Substitutions in a minibinder against a TnsA endonuclease N-terminal domain

A site built from a beta strand and neighbouring helices poses a mixed chemical problem. The strand offers backbone groups that need hydrogen-bond partners, while aromatic and aliphatic side chains lie close to arginines and asparagines, so a binder has to cover greasy surface without stranding polar groups. The target here was such a case, a TnsA endonuclease N-terminal domain-containing protein from Lachnospiraceae, possibly represented by a single domain.

Target sequence: MYRYKKPIERARSSAYGNNYWIFHSSKVHRRVAVFSNLEYENILTLEMDPEVEWYCEYPLETTVYVGGKEEKILFDVWVKYTDGREAFQGVAYTTTEETHKTIAMQAKWCIQNGLEFEFRNEKVIHKGRYFIRNLNVLAARARRFRLSSVNADQMIRGFLHEKKRITIEELVGSGWFESERTIDYLADLYYRGIINLHNIPSECINGKMEVIICG

Starting minibinder, 71 residues: MSDLKRLSPELRERLERLMRKYGAEDGLAFVTDYGIIIVVVRKGENILHVPINFFSDEEIVEIVEEFLERV

Predicted complex (target, then binder):
């Protein structure tokens, strides 16, 4: 079903960056290792995106001709979306000339092969000042909640269905969960795409932040 | 010397032993705004980051050892 399941072996034997991040993915059911801060941040956005069904870091190394010379390219990620779309991703900051050249080669190869390509830069990945920070919190809390095996899904879905929009502090005040457990529960719902948090790129998670039912 | 004070004493001791065994230069554990603890271990030019709230102590030790052994 999935075209790419595991990274190429070369990625493990040769470092392309020196900032190793190890992340456990519930989506792909294994540890994921990447070699730059931006690559980690990109992976986190994929992990926390309910429209992403699957992803694979370092899926393919191949070649493309540039100026009559064969150049090696490495894709940073391959993604499968829940609607069936697939894409390769190149992850890089927008600020360097070498970045533009690499991204152009990756895109060219995808066009030549009838494949989709997505450029994932800091503007797309970071979205706002607090987005990555909030996603780190939500990812960790969602994993902890799932491991606790608490089954309150139907109760909270019923509550939020009646009140389509509520602040976190109002939810805590309703008496469903103690305040320290509320973020865990919201993180699980966010991870599963049942809710969104209003202004999540622009504010740290706080009591005034609104919980919004998706769908 | 490393600054792993934010970790439990048992985990801190195990990680410090691994760092001595494999020659790592520095280690740090810090907490982010909402209680995410990140362990950072440096050996040469290579820097490992582990958001440890995802993992048991045994998993953290395993991840750090695999990193230090491979680099």
């Amino acid at each position: 079903m999935y075209r790419y399941k595991k990274p190429i072996e070369r990625a493990r034997s040769s470092a392309y960056g020196n900032n190793y991040w190890i992340f456990h993915s519930s989506k792909v059911h294994r540890r994921v290792a990447v070699f730059s801060n931006l690559e980690y941040e990109n992976i986190l956005t994929l992990e926390m995106d309910p429209e992403v069904e699957w992803y694979c870091e370092y899926p393919l190394e191949t070649t493309v001709y540039v100026g009559g010379k064969e150049e090696k390219i490495l894709f940073d990620v391959w993604v499968k979306y829940t609607d069936g779309r697939e894409a390769f991703q190149g992850v890089a900051y927008t600020t360097t000339e070498e970045t533009h050249k690499t991204i152009a080669m990756q895109a060219k190869w995808c066009i030549q092969n009838g494949l989709e390509f997505e450029f994932r830069n800091e503007k797309v990945i970071h979205k706002g000042r607090y987005f990555i920070r909030n996603l780190n919190v939500l990812a960790a809390r969602a994993r902890r909640f799932r491991l606790s095996s608490v089954n309150a899904d139907q109760m909270i879905r019923g509550f939020l269905h009646e009140k389509k929009r509520i602040t976190i502090e109002e939810l805590v005040g309703s008496g469903w969960f103690e305040s320290e457990r509320t973020i865990d529960y919201l993180a699980d719902l966010y991870y599963r795409g049942i809710i969104n948090l209003h202004n999540i790129p622009s504010e740290c998670i706080n009591g005034k932040m609104e919980v919004i039912i998706c769908g | 010397m490393s600054d792993l004070k934010r970790l439990s004493p048992e985990l801190r001791e195990r990680l410090e032993r691994l760092m001595r065994k494999y020659g790592a230069e520095d280690g740090l554990a810090f907490v982010t705004d909402y209680g995410i603890i990140i362990v950072v271990v440096r050996k040469g030019e290579n820097i490992l980051h582990v958001p440890i709230n995802f993992f048991s102590d045994e998993e953290i030790v395993e991840i750090v050892e695999e990193f230090l052994e491979r680099v």

All structures and binding outcomes were computed, and none was measured. In the starting model, the binder's third strand paired with target Asn18, Tyr20 and Ile22. The following loop laid binder Phe54 and Phe55 against target Phe23 and its neighbours, and glutamates on the binder's second helix met target Arg31. Each variant was made from the best design so far, called the working design, and compared with it. All substitutions were in the binder.

The variant p.Leu48Phe + p.Glu66Pro was far less likely to bind, by the model. Binder Leu48, in the third strand, had rested against target Ile22, and Glu66, in the second helix, had formed a salt bridge with target Arg31. The variant had no reliable placement, so its new contacts were unknown. Proline removes the charge and lacks the amide hydrogen a helix needs, a plausible cause, although the bulkier phenylalanine may also have contributed.

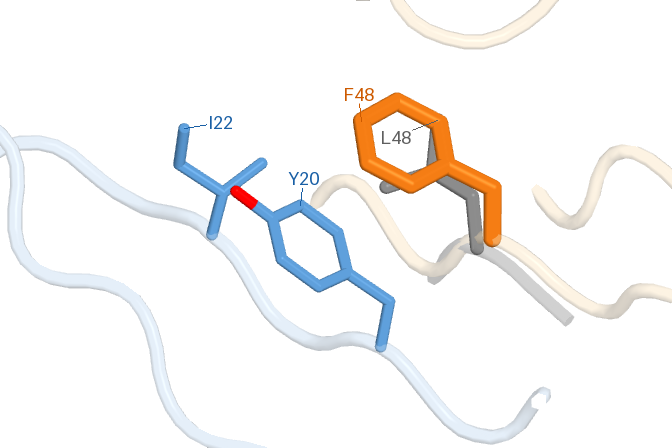
The p.Leu48Phe substitution beside target Tyr20 and Ile22, with the old side chain gray, the new one orange and target residues blue. Throughout, dashed lines are the polar contacts of just the one model drawn; the text goes by what most predictions agree on, which may be fewer bonds.

With p.Val50Ile + p.Phe54Leu + p.Ile63Met + p.Phe67Met, predicted affinity was much lower. Binder Phe54 had covered target Phe23, Ala139, Ala140 and Arg143. In the binder's second helix, Ile63 had met target Ile22 and Arg31, and Phe67 had met target Tyr20, while Val50 in the third strand only grazed target Ile22. No dependable complex emerged. All the replacements were hydrophobic, suggesting that shape mattered as well as greasiness.

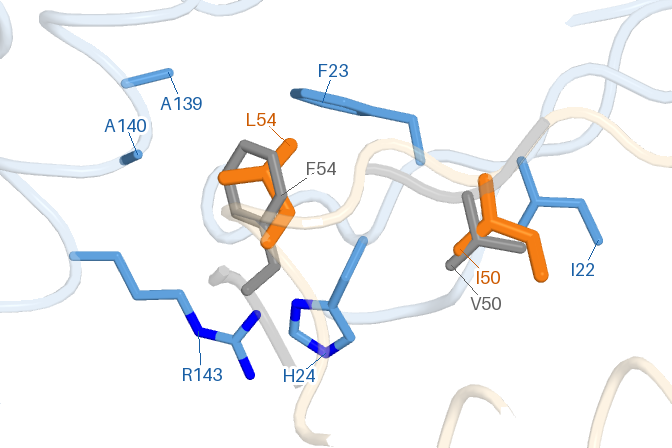
The p.Phe54Leu and p.Val50Ile substitutions near target Ile22, Phe23, His24, Ala139, Ala140 and Arg143.

The pair p.Glu45Asp + p.Leu48Phe was predicted to diminish binding. Binder Glu45, in the loop before the third strand, had hydrogen-bonded to target Asn18 through its backbone, which aspartate could in principle also do. Suspicion therefore fell on the ring replacing binder Leu48 beside target Ile22, but the variant's position was too uncertain to confirm crowding.

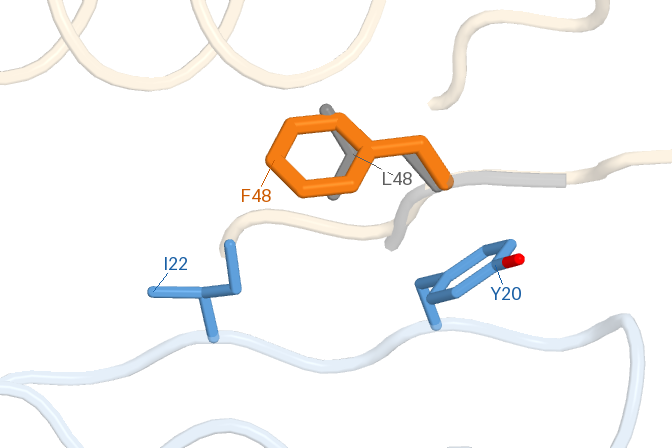
The p.Leu48Phe substitution with target Tyr20 and Ile22.

For p.Ile38Thr + p.Glu45Lys, the modelled interaction got much stronger, and this became the working design. Binder Thr38, in the second strand, touched target Trp21 as isoleucine had, and Lys45 kept the backbone hydrogen bond to target Asn18. The larger change was a shift of the whole binder. Its Met1 reached target Ile183 and Ile205 and its Leu4 reached target Val137, while its His49 lost some contact with target Asn19 and Tyr20, and its Phe54 left target Ala140. The new hydrophobic packing may have supplied the gain, but the local contacts did not explain the shift.

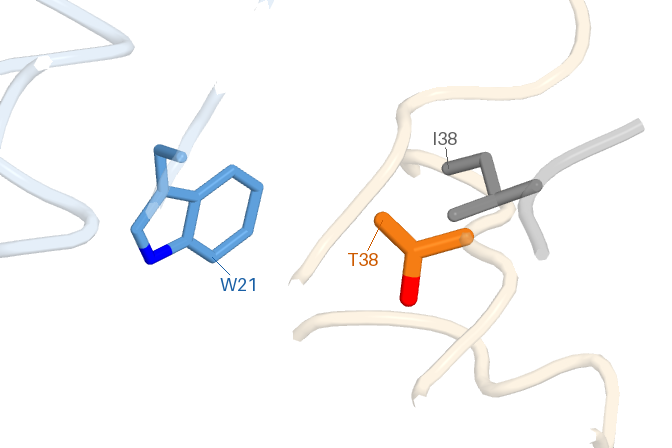
The p.Ile38Thr substitution beside target Trp21.

The variant p.His49Phe + p.Asn53Asp was predicted to bind far more tightly and was carried forward in turn. In the third strand, binder His49 had hydrogen-bonded to target Asn19 and lain against target Trp21. Phenylalanine packed against both and preserved the backbone pairing with target Tyr20 and Ile22. In the next loop, binder Asp53 settled against target Ala140, which asparagine had only brushed. Binder Tyr34 also gained target Trp21 and Tyr40 while leaving target His126. A nonpolar ring may suit the tryptophan surface better than histidine, though the two substitutions were never separated.

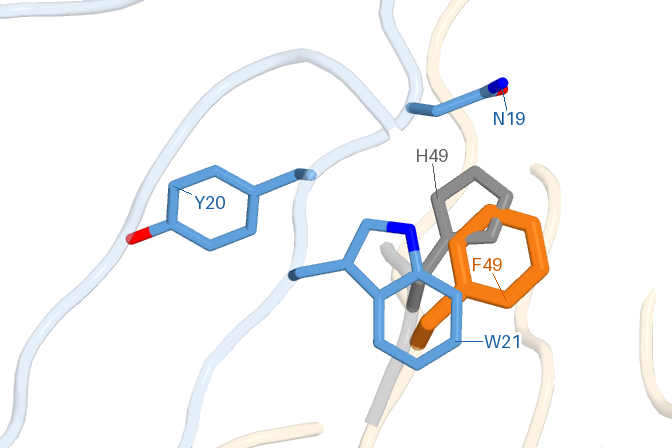
The p.His49Phe substitution among target Asn19, Tyr20 and Trp21.

Predicted affinity fell sharply with p.Leu48Pro + p.Glu59Leu. Binder Leu48 had by now been lying against target Tyr20, and Glu59, in the second helix, had formed a salt bridge with target Arg31. The model found no trustworthy arrangement for the variant. Proline could have distorted the pairing strand, and leucine could not offer arginine an opposite charge.

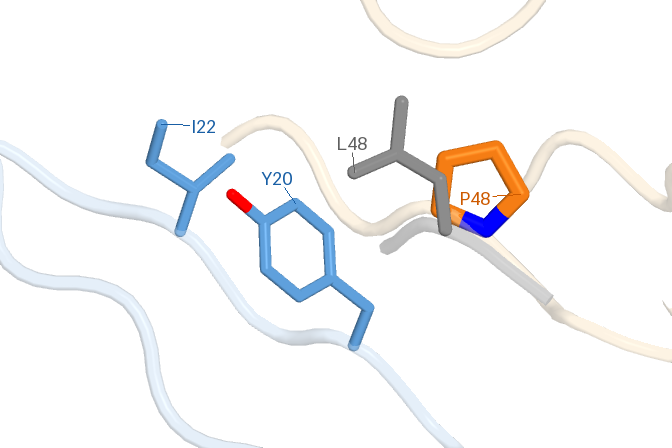
The p.Leu48Pro substitution, laid onto the earlier design's pose, near target Tyr20 and Ile22.

The combination p.Asp3Glu + p.Tyr34Asp + p.Ile36Leu + p.Leu48Phe was much less likely to bind, by the model. From its loop, binder Tyr34 had contacted target Trp21, Tyr40, Glu41, Ile132 and Asn136, with hydrogen bonds to Glu41 and, through its backbone, Asn136. Binder Ile36 had covered target Asn136 and Val137, Leu48 had met target Tyr20, and Asp3 was peripheral. No credible pose remained. Aspartate at binder position 34 would remove a broad ring and put negative charge near target Glu41, but the recurring Phe48 was also a suspect.

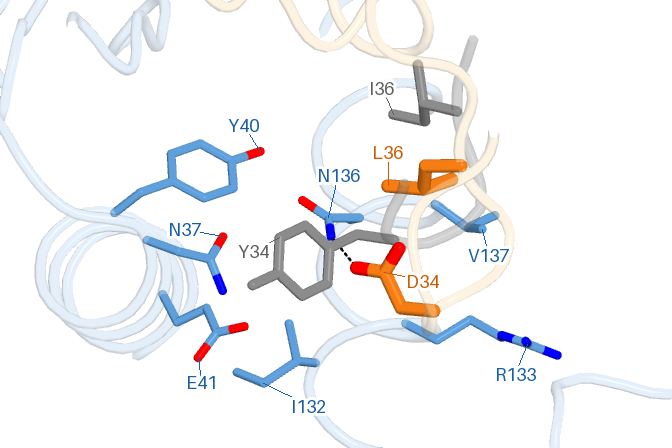
The p.Tyr34Asp and p.Ile36Leu substitutions near target Asn37, Tyr40, Glu41, Ile132, Arg133, Asn136 and Val137.

Introducing p.Ile36Val + p.Phe49Val made the modelled interaction far weaker. Both substitutions shrank strand side chains, binder Ile36 facing target Asn136 and Val137, and binder Phe49 facing target Asn19 and Trp21. The complex could not be placed with confidence. Valine suits strands, but it probably could not cover the tryptophan as a ring had.

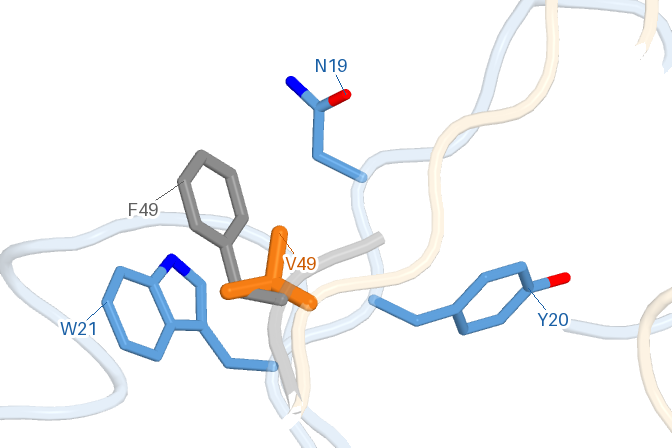
The p.Phe49Val substitution beside target Asn19, Tyr20 and Trp21.

The variant p.Asp3Glu + p.Phe49Tyr + p.Pro51Ala + p.Ile52Met was predicted to bind much more weakly. Binder Phe49 and Pro51 had both leaned on target Trp21, whereas Asp3 only skimmed target Arg144 and Glu180, and Ile52 had no lasting contact. Without a reliable structure, the cause stayed open. Tyrosine's hydroxyl may have lacked room or a partner, and alanine would have given up proline's rigid packing surface.

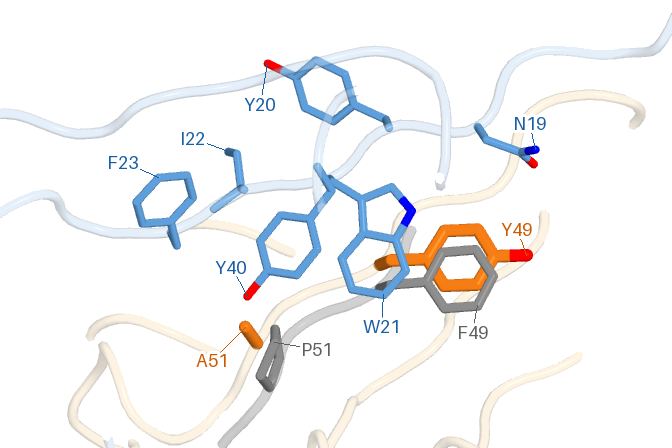
The p.Phe49Tyr and p.Pro51Ala substitutions near target Asn19, Tyr20, Trp21, Ile22, Phe23 and Tyr40.

The set p.Val31Glu + p.Asp33His + p.Ile47Thr + p.Ile52Met was predicted to boost binding and became the working design. Binder His33, in the first strand, lay against target Trp21 as aspartate had, and Thr47 retained the backbone pairing with target Asn18 and Tyr20. Binder positions 31 and 52 made no persistent contact before or after. Binder Asn46 gained a hydrogen bond to the backbone of target Asn18, although binder Asp3 came near the like-charged target Glu180. Histidine may be a better neighbour for tryptophan than a carboxylate, and threonine may suit the polar end of the strand, but neither was tested alone.

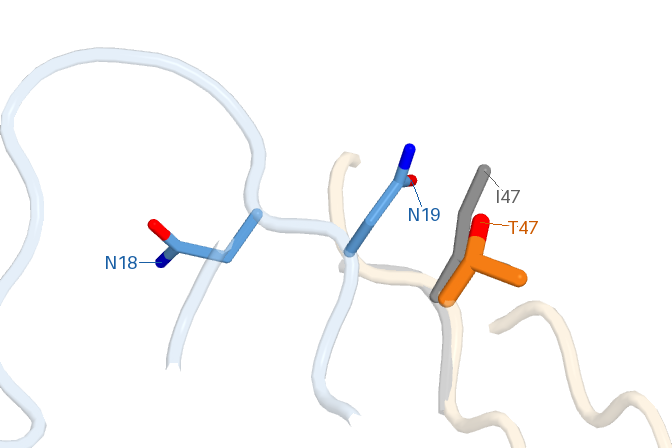
The p.Ile47Thr substitution beside target Asn18 and Asn19.

With p.Val50Tyr + p.Glu59Tyr, predicted affinity was far lower. Binder Tyr50 still met target Ile22, but Tyr59 only grazed target His24 and Arg31, where glutamate had formed a salt bridge with the arginine. Binder Glu66 picked up a bridge to that arginine, yet binder Met1 lost target Ile183, Ile205 and Asn206. The larger rings may have reseated the binder at the expense of its N-terminal packing.

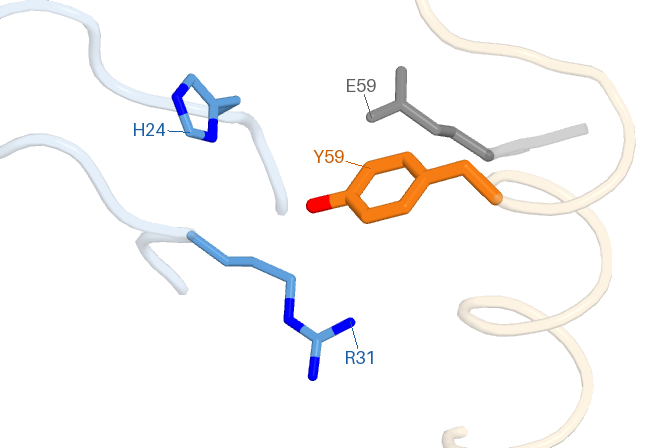
The p.Glu59Tyr substitution near target His24 and Arg31.

The pair p.Ile36Ser + p.Asn46Trp left predicted binding essentially unchanged and was not kept. Binder Ser36 gave up target Val137 and scarcely reached target Asn136. Binder Trp46 traded asparagine's hydrogen bonds to target Asn18 and contact with target Tyr20 for packing on target Arg12 and Asn18. The salt bridge from binder Glu59 also disappeared, while binder Phe54 gained target Asn136. Gains may have offset losses, and neither that bridge nor a large residue at binder position 36 appeared indispensable.

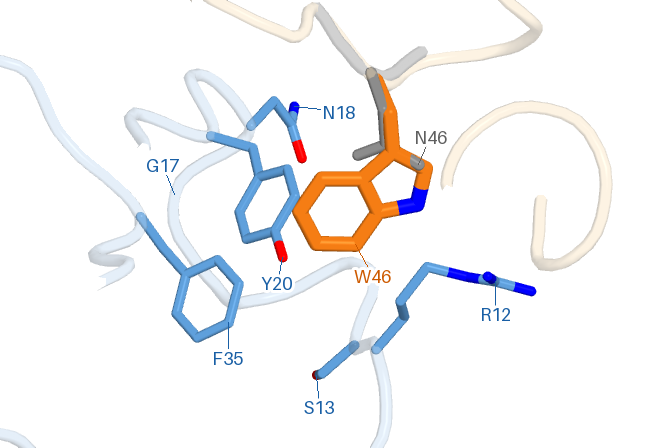
The p.Asn46Trp substitution near target Arg12, Ser13, Gly17, Asn18, Tyr20 and Phe35.

The modelled interaction got weaker with p.Leu48Ile + p.Phe54Met + p.Glu59Asn + p.Arg70Gln. Binder Ile48 packed more closely on target Tyr20, and Gln70 removed a positive charge from beside target Arg12. However, binder Met54 lost target Ala139 while keeping target Phe23, Ala140 and the backbone bond to Arg143, and binder Asn59 could not bridge to target Arg31. Those losses perhaps outweighed the apparent benefits.

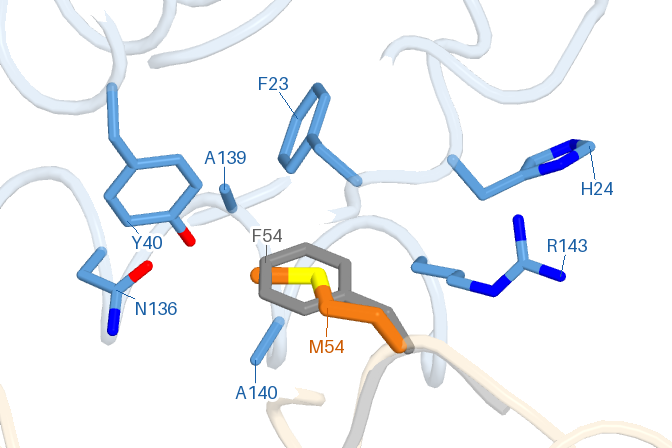
The p.Phe54Met substitution among target Phe23, His24, Tyr40, Asn136, Ala139, Ala140 and Arg143.

The variant p.Met1Glu + p.Tyr34Trp was far less likely to bind, by the model. Binder Glu1 abandoned methionine's contacts with target Ile183, Ile205 and Asn206, as might be expected of a charge at a largely greasy patch. Binder Trp34 reached target Arg133 but lost target Trp21, Tyr40 and the hydrogen bond to Glu41, and binder Leu4 left target Val137 and Arg141. Either substitution could have loosened the hold on the target's helices.

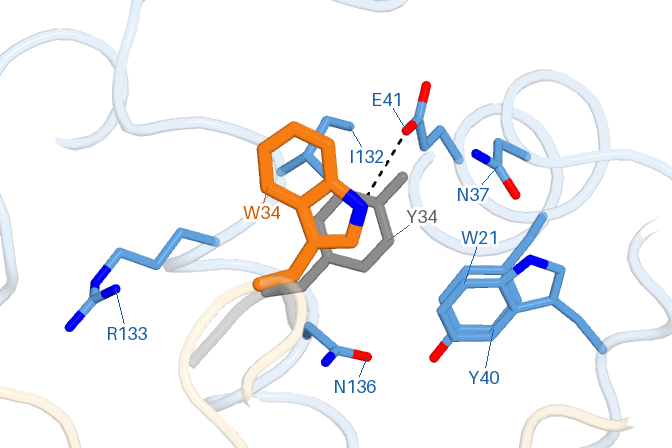
The p.Tyr34Trp substitution among target Trp21, Asn37, Tyr40, Glu41, Ile132, Arg133 and Asn136.

The pair p.Met1Phe + p.Thr38Arg was predicted to diminish binding greatly. Binder Phe1 kept target Ile183 and Ile205 but not Asn206. Binder Arg38 packed on target Trp21, which threonine by then hardly reached, and hydrogen-bonded to target Asn37. Meanwhile binder Tyr34 moved from target Trp21 and Tyr40 toward Arg133, and binder Ile36 lost target Val137. The long arginine may have displaced useful neighbours, though Phe1 could have shared the blame.

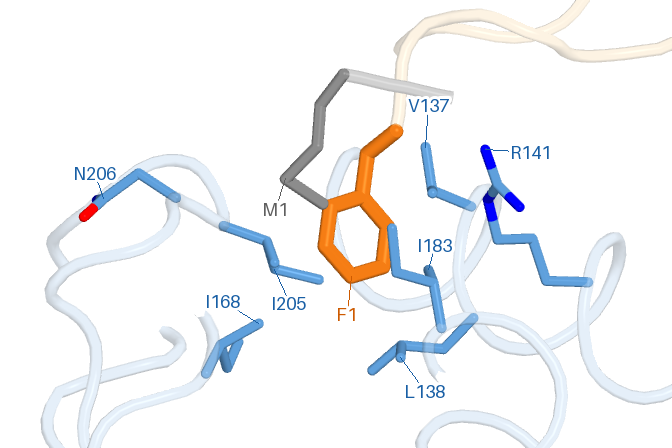
The p.Met1Phe substitution near target Val137, Leu138, Arg141, Ile168, Ile183, Ile205 and Asn206.

The best design overall carried p.Val31Glu + p.Asp33His + p.Ile38Thr + p.Glu45Lys + p.His49Phe + p.Ile47Thr + p.Ile52Met + p.Asn53Asp. It had a confidently modelled interface and was predicted to bind far more tightly than the start.

Final sequence: MSDLKRLSPELRERLERLMRKYGAEDGLAFETHYGIITVVVRKGKNTLFVPMDFFSDEEIVEIVEEFLERV

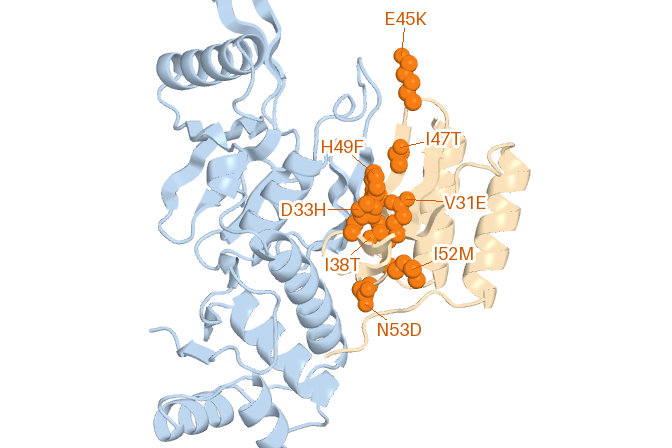
The whole final complex, with the target pale blue, the binder pale orange and side chains that differ from the start as orange spheres.

For this target, the predictions favored a strand whose backbone, at binder positions 47 and 49, paired with target Asn18, Tyr20 and Ile22. They favored binder Phe49, Pro51 and His33 around target Trp21, with a small threonine at binder position 38. Against the target's helices, they favored binder Tyr34, whose ring packed widely while it hydrogen-bonded to target Glu41, and flexible hydrophobic residues at binder positions 1 and 4. Binder Phe54 and Phe55 covered target Phe23, aliphatic Val50 and Ile63 covered target Ile22, Phe67 covered target Tyr20, and glutamates at binder positions 59 and 62 faced target Arg31.

The predictions disfavored variants with proline introduced into the binder's pairing strand or second helix, phenylalanine at position 48, arginine at 38, or replacements for Met1, Tyr34, Phe49, Phe54 or Glu59. Because every variant combined substitutions, these were preferences inferred from groups, with no single residue's effect established.